Target, a phage protein: MGLLPARTAVLNYMSTVDEADTQQVMLALKSQYGREKQFTEPLFLEHLMSLECNGYLEQTGYDLDELGNLRIRYKITEDGQSAVEKYVVKEFRH

Starting minibinder: METEKERMLKEALRKAKRQMKKVMADYAEQLAKGGSRELGERYLAKALRVVENHMSDLVRILKEN

Co-folded model of the target and the binder:
Amino acid sequence: MGLLPARTAVLNYMSTVDEADTQQVMLALKSQYGREKQFTEPLFLEHLMSLECNGYLEQTGYDLDELGNLRIRYKITEDGQSAVEKYVVKEFRH
Amino acid sequence: METEKERMLKEALRKAKRQMKKVMADYAEQLAKGGSRELGERYLAKALRVVENHMSDLVRILKEN
């Protein structure tokens, strides 16, 4: 089996936690995807936003850290859980 | 009761979702006609612009007095 597409891997990770922001998602996927040129925060936020647009995630909050950097948090929806079961082969699900 | 900041954040979220949905829908329509690396690159450029605008909007609203 090869790696999941990054967007699908993001959704799969979100199915294992109650809530996560972009940095937590990137940290979780670093061992598998961290060597790719597109392992960047803007791209992973694009993944989260597109998943939200499809109804698989919902944004749950945002704040600024001590340096003024924006953090945006998401959680998986019921539709997102169903999508993981439908689109992710069993051995890639946690 | 909803505060003004909360209203602005909700509207920013709705705007960002509308913009992203449009970019995604346009991409899907063009992809159905035949995909290419160039089409994917155009999608990414547009999608990242939506992301950047959304982040900028949220920072501005969260920093307002």
């Amino acid at each position: 089996m090869g790696l999941l597409p990054a967007r699908t891997a993001v959704l799969n990770y979100m199915s294992t936690v109650d809530e996560a922001d972009t940095q937590q998602v990137m940290l979780a996927l670093k061992s598998q995807y961290g060597r790719e040129k597109q392992f960047t925060e803007p791209l992973f936020l694009e993944h989260l936003m597109s998943l939200e647009c499809n109804g698989y995630l919902e944004q749950t909050g945002y704040d600024l850290d001590e340096l003024g950097n924006l953090r945006i948090r998401y959680k998986i929806t019921e539709d997102g859980q169903s999508a993981v079961e439908k689109y992710v082969v069993k051995e890639f699900r946690h | 009761m909803e505060t003004e900041k909360e209203r602005m954040l909700k509207e920013a979220l709705r705007k960002a979702k509308r913009q992203m949905k449009k970019v995604m829908a346009d991409y899907a329509e063009q992809l159905a006609k035949g995909g290419s690396r160039e089409l994917g690159e155009r999608y990414l450029a547009k999608a990242l612009r939506v992301v950047e605008n959304h982040m900028s909007d949220l920072v501005r609203i969260l920093k307002e007095n």

All structures here were modeled rather than measured, so every effect on binding is a prediction.

## Candidate 1: M20F

M20, on the binder's first helix, rested against target M49 and C53. In the M20F variant, predicted recognition of the target was far poorer. F20 kept M49 but traded C53 for target E46 and S50, while binder V51 lost touch with M49. The rigid ring probably fitted this spot less well than flexible methionine.

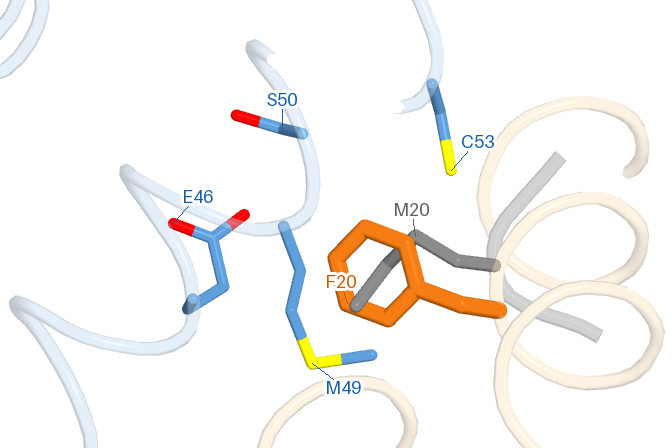
M20F by target E46, M49, S50 and C53, with the old side chain gray, the new one orange and target residues blue. The close-ups each come from a single predicted structure, whose polar contacts are dashed; only those that persist from model to model count as bonds in the text.

## Candidate 2: L13Y

L13, also on the first helix, lay against target Q59 and Y62. The predicted affinity conferred by L13Y exceeded that of the parent sequence, and the swap was carried forward. Y13 gave up Y62 but kept Q59, and both leaned on and hydrogen-bonded to target E52, which binder K17 no longer touched. A ring tipped with a hydroxyl seemed to suit this polar patch.

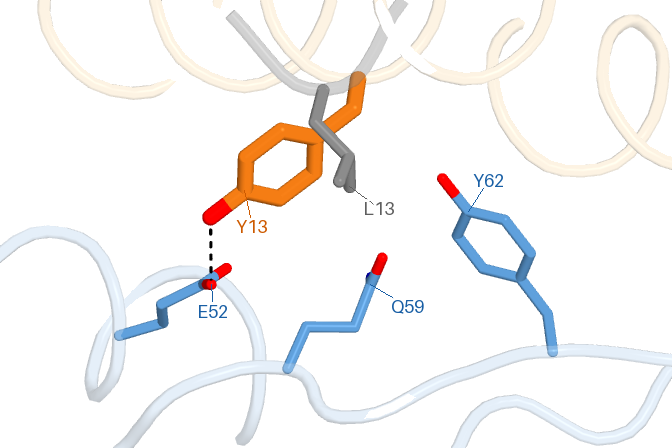
L13Y with target E52, Q59 and Y62.

## Candidate 3: A16S

A16, on the first helix, only grazed target M49. Against the target, the A16S variant was predicted to perform far worse than the parent sequence. No reliable bound structure emerged. So faint a contact did not explain this, though serine's polarity and lower helix propensity may have disturbed the binder's fold.

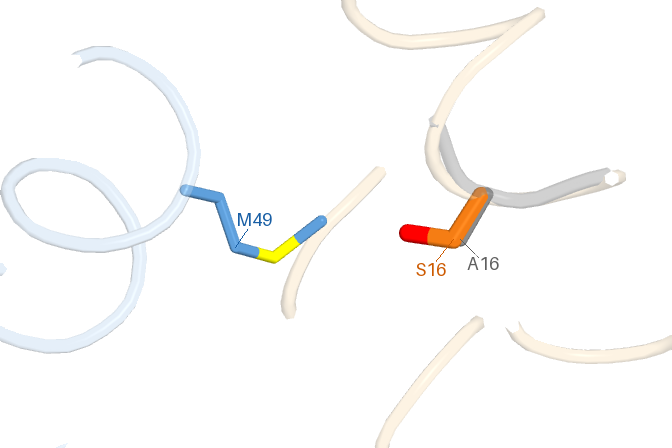
A16S laid onto the parent's pose, near target M49.

## Candidate 4: Y43M/V59K

On the binder's second helix, Y43 hydrogen-bonded to target E46 and V59 sat against target L70. In the Y43M/V59K variant, modeled recognition was much poorer, and the binder could not be placed with confidence. Methionine lacks the hydroxyl and lysine brings charge to a nonpolar contact, so either swap could have been responsible.

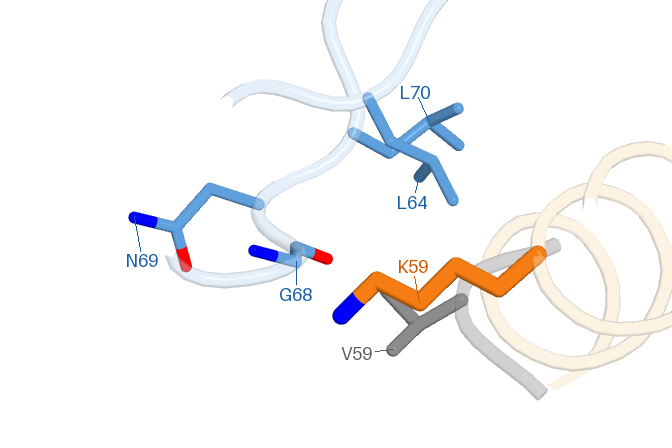
V59K with target L64, G68, N69 and L70.

## Candidate 5: H54Y/M55R

Midway along the second helix, H54 touched target M49, and M55 touched target E41, L45 and L70. The computed affinity conferred by H54Y/M55R exceeded that of the parent sequence, and both swaps were kept. Y54 retained M49, reached target I72 and hydrogen-bonded to target Q59. R55 left E41 but stayed on L45 and L70, presumably through its hydrocarbon stem. Tyrosine's longer reach was a plausible source of the gain, but neither swap was tested alone.

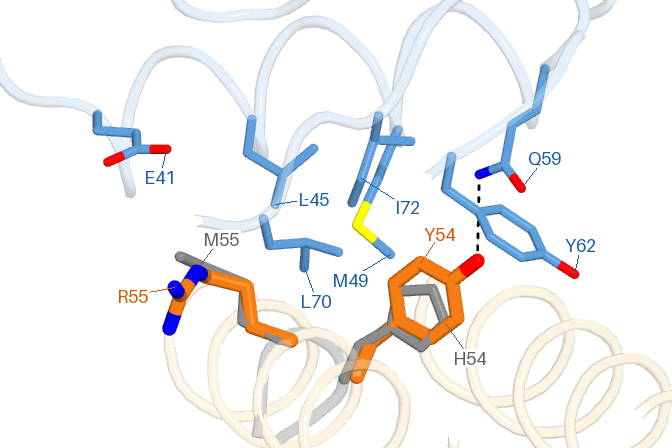
H54Y/M55R among target E41, L45, M49, Q59, Y62, L70 and I72.

## Candidate 6: V59A

Binder V59 met target L70 near the end of the second helix. Against the target, the V59A variant fared far worse in the model than the parent sequence. Its placement was uncertain. Together with the earlier lysine variant, this suggested that L70 needs a nonpolar partner larger than a methyl group.

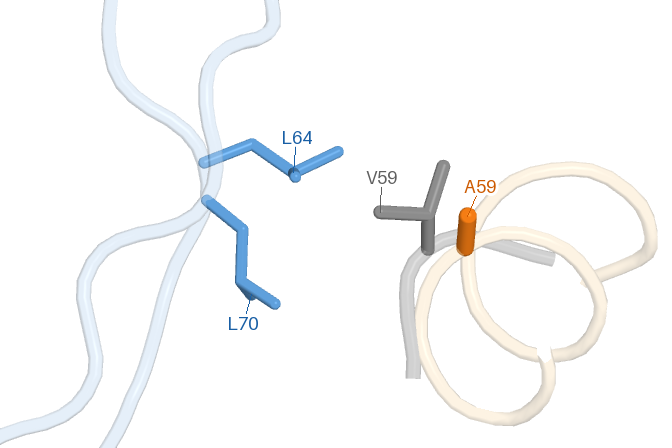
V59A laid onto the parent's pose, beside target L64 and L70.

## Candidate 7: L9Y/Y54Q

L9, on the first helix, touched target Y62, while binder Y54 spanned target M49, I72 and Q59. In the L9Y/Y54Q variant, predicted recognition was poorer. Y9 kept Y62 and hydrogen-bonded to Q59, but Q54 held only M49. Binder V51, R55 and L58 also lost nonpolar contacts, despite gains elsewhere. Removing the central ring may have outweighed the new bonding, although the swaps could not be separated.

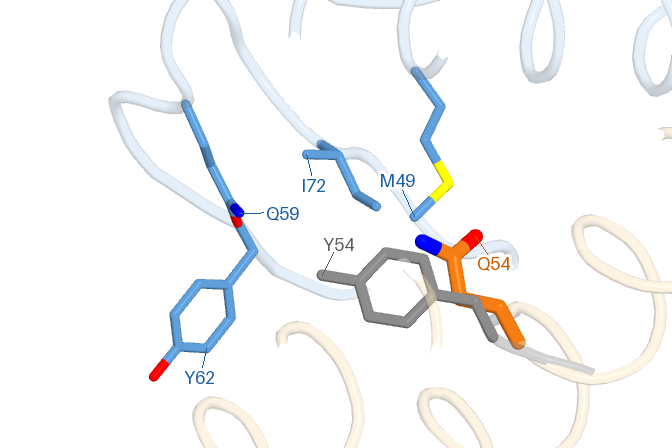
Y54Q with target M49, Q59, Y62 and I72.

## Candidate 8: V50A

V50, on the binder's second helix, just brushed target M49. The predicted affinity conferred by V50A roughly equaled that of the parent sequence, which stayed unchanged. A50 made no lasting contact with the target, so valine had apparently contributed little there.

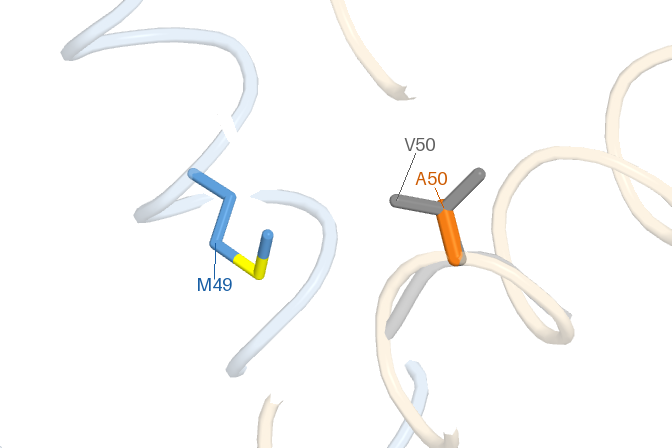
V50A near target M49.

## Candidate 9: Y43K

Binder Y43 supplied a hydrogen bond to target E46. Against the target, the Y43K variant was predicted to do far worse than the parent sequence. The model found no dependable binding arrangement. Lysine could in principle pair with glutamate, but its flexible chain apparently could not replace a hydroxyl held in place by a ring.

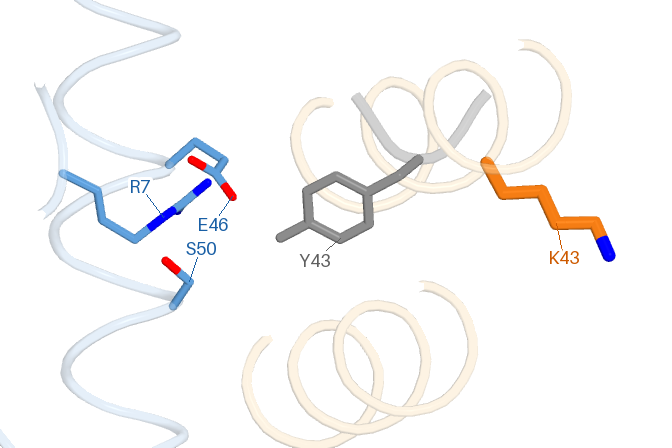
Y43K laid onto the parent's pose, with target R7, E46 and S50.

## Candidate 10: A47L/R55A

On the second helix, A47 sat against target E46, and R55 lay across target L45 and L70. In the A47L/R55A variant, computed recognition was far poorer. A55 hardly reached either leucine. L47 stayed on E46 and binder L48 joined it, but the hydrogen bond from binder Y43 disappeared. Crowding around E46, a gap at position 55, or both may have been the cause.

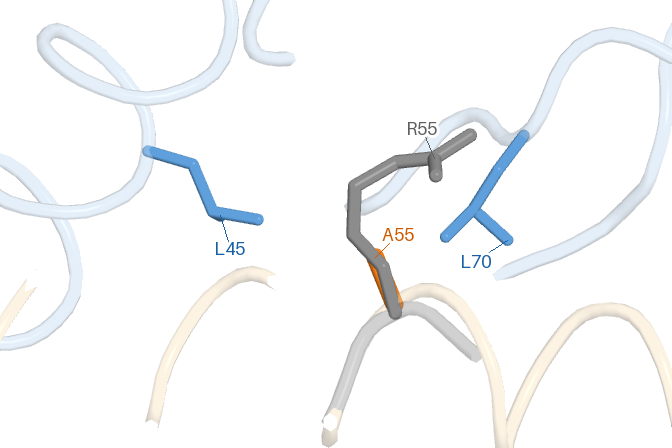
R55A with target L45 and L70.

## Candidate 11: L58N

L58, on the second helix, nestled among target Y62, L70 and I72. The modeled affinity conferred by L58N trailed far behind that of the parent sequence. No trustworthy complex was obtained. A polar amide on this hydrophobic stretch of the target's strands would probably have shed water without finding hydrogen-bond partners.

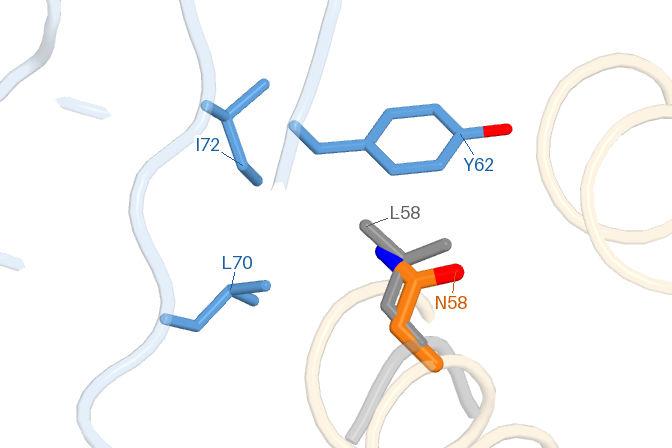
L58N laid onto the parent's pose, among target Y62, L70 and I72.

## Candidate 12: L62W

Binder L62, near the C-terminus, lay along target Y62, D63 and L64. Against the target, the L62W variant was expected to perform far worse than the parent sequence. Its bound position was unresolved. Tryptophan is also hydrophobic, so its size and shape were the likelier problem.

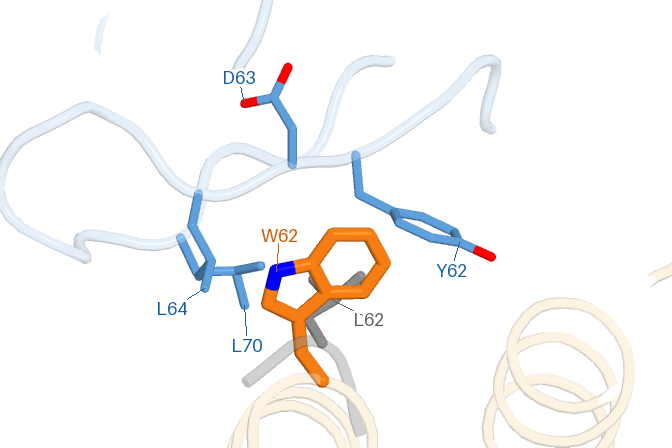
L62W laid onto the parent's pose, with target Y62, D63, L64 and L70.

## Candidate 13: Y13D/Y43E

Binder Y13 hydrogen-bonded to target E52 and touched Q59, while binder Y43 hydrogen-bonded to target E46. In the Y13D/Y43E variant, predicted recognition was poorer. D13 bonded to target Y62 instead, and E43 had no stable contact. Each swap put an acid where a donor had faced a glutamate, so repulsion was plausible. The drop was milder than with Y43K, however, suggesting that the lost E46 bond did not fully explain that earlier result.

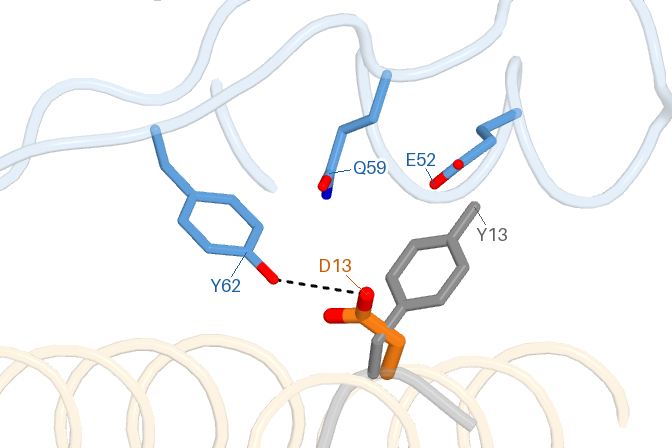
Y13D with target E52, Q59 and Y62.

## Candidate 14: L48G/Y54L

On the second helix, L48 touched target P42, and Y54 engaged target M49, I72 and Q59. The computed affinity conferred by L48G/Y54L trailed that of the parent sequence. G48 lost hold of the target, and L54 retained only M49, which binder V51 no longer touched. Binder K17 gained a salt bridge to target E52, and binder Y13 a hydrogen bond to target Y74. These apparently did not offset the losses, to which either swap may have contributed.

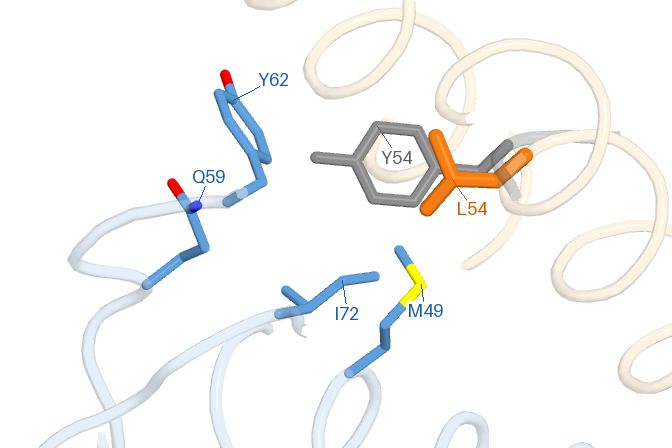
Y54L with target M49, Q59, Y62 and I72.

## Candidate 15: L9G

Binder L9 rested on target Y62. Against the target, the L9G variant was predicted to perform better than the parent sequence, and the swap was adopted. G9 scarcely touched Y62, and no new contacts appeared to explain the gain. Removing bulk may have let the helices settle more comfortably, but that was conjecture.

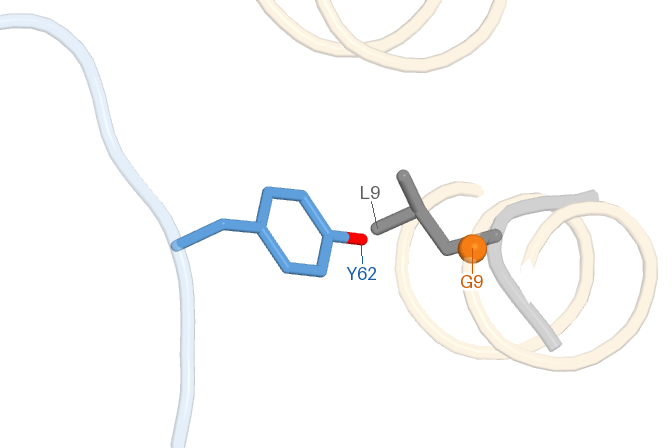
L9G beside target Y62.

## Candidate 16: Y54W

Binder Y54 lay on target M49 and I72, hydrogen-bonded to Q59. In the Y54W variant, modeled recognition was much poorer. W54 kept M49 and I72 and added target L45, but lacked the Q59 bond. Binder V51 lost M49, and binder L58 lost I72. The larger ring probably displaced its neighbors while giving up a polar anchor, as glutamine and leucine had also done with that anchor.

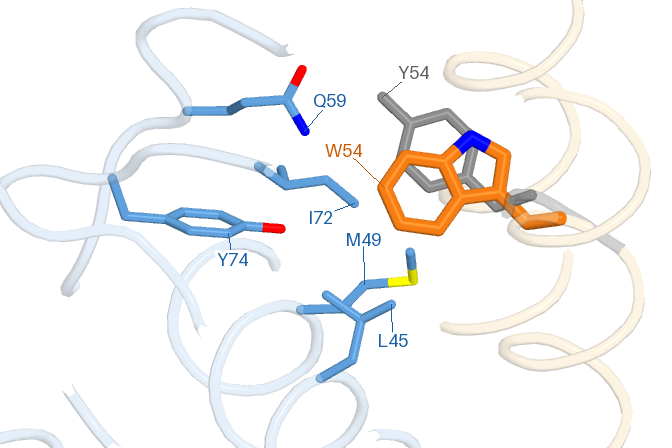
Y54W among target L45, M49, Q59, I72 and Y74.

## Candidate 17: K21I/Y54S

K21, on the first helix, touched target C53, while binder Y54 bridged target M49, I72 and Q59. The predicted affinity conferred by K21I/Y54S fell far short of that of the parent sequence. The model gave no credible docking. Serine was probably too short to span the site, consistent with the other replacements of Y54, though K21I may have shared the blame.

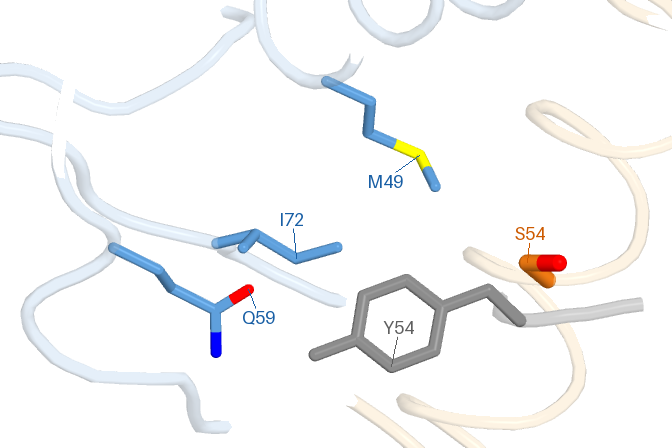
Y54S laid onto the parent's pose, with target M49, Q59 and I72.

## What the target favored

The best design was candidate 15, carrying L9G/L13Y/H54Y/M55R. It had a confidently modeled interface and was predicted to bind far better than the starting minibinder.

Final sequence: METEKERMGKEAYRKAKRQMKKVMADYAEQLAKGGSRELGERYLAKALRVVENYRSDLVRILKEN

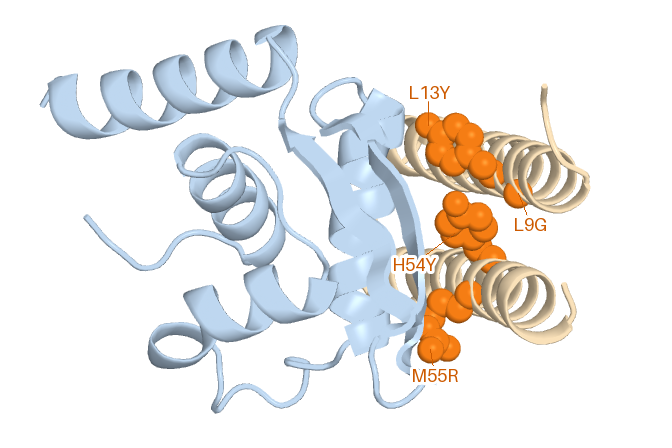
The final complex, with the target pale blue, the binder pale orange and side chains that differ from the start as orange spheres.

The predictions favored closely fitted nonpolar side chains along the binder's second helix: V51 on target P42, L45, E46 and M49, and L58, V59 and L62 on the strands bearing target Y62, L64, L70 and I72. Long side chains at binder position 55, methionine or arginine, covered target L45 and L70. On the first helix, flexible M20 suited target M49 and C53, with binder K21 and M24 also meeting C53.

They also favored tyrosines as polar anchors: binder Y13 for target E52, Y43 for target E46, and Y54 for target Q59, with its ring over M49 and I72. Glycine was preferred to leucine at binder position 9, and position 50 tolerated alanine.

The clearest things to avoid, by prediction, were bulkier rings at binder positions 20, 54 and 62, serine at 16, asparagine at 58, alanine at 59 and lysine at 43. Acids facing the target's glutamates and a short side chain at binder position 55 also looked unfavorable, though that evidence came only from paired swaps.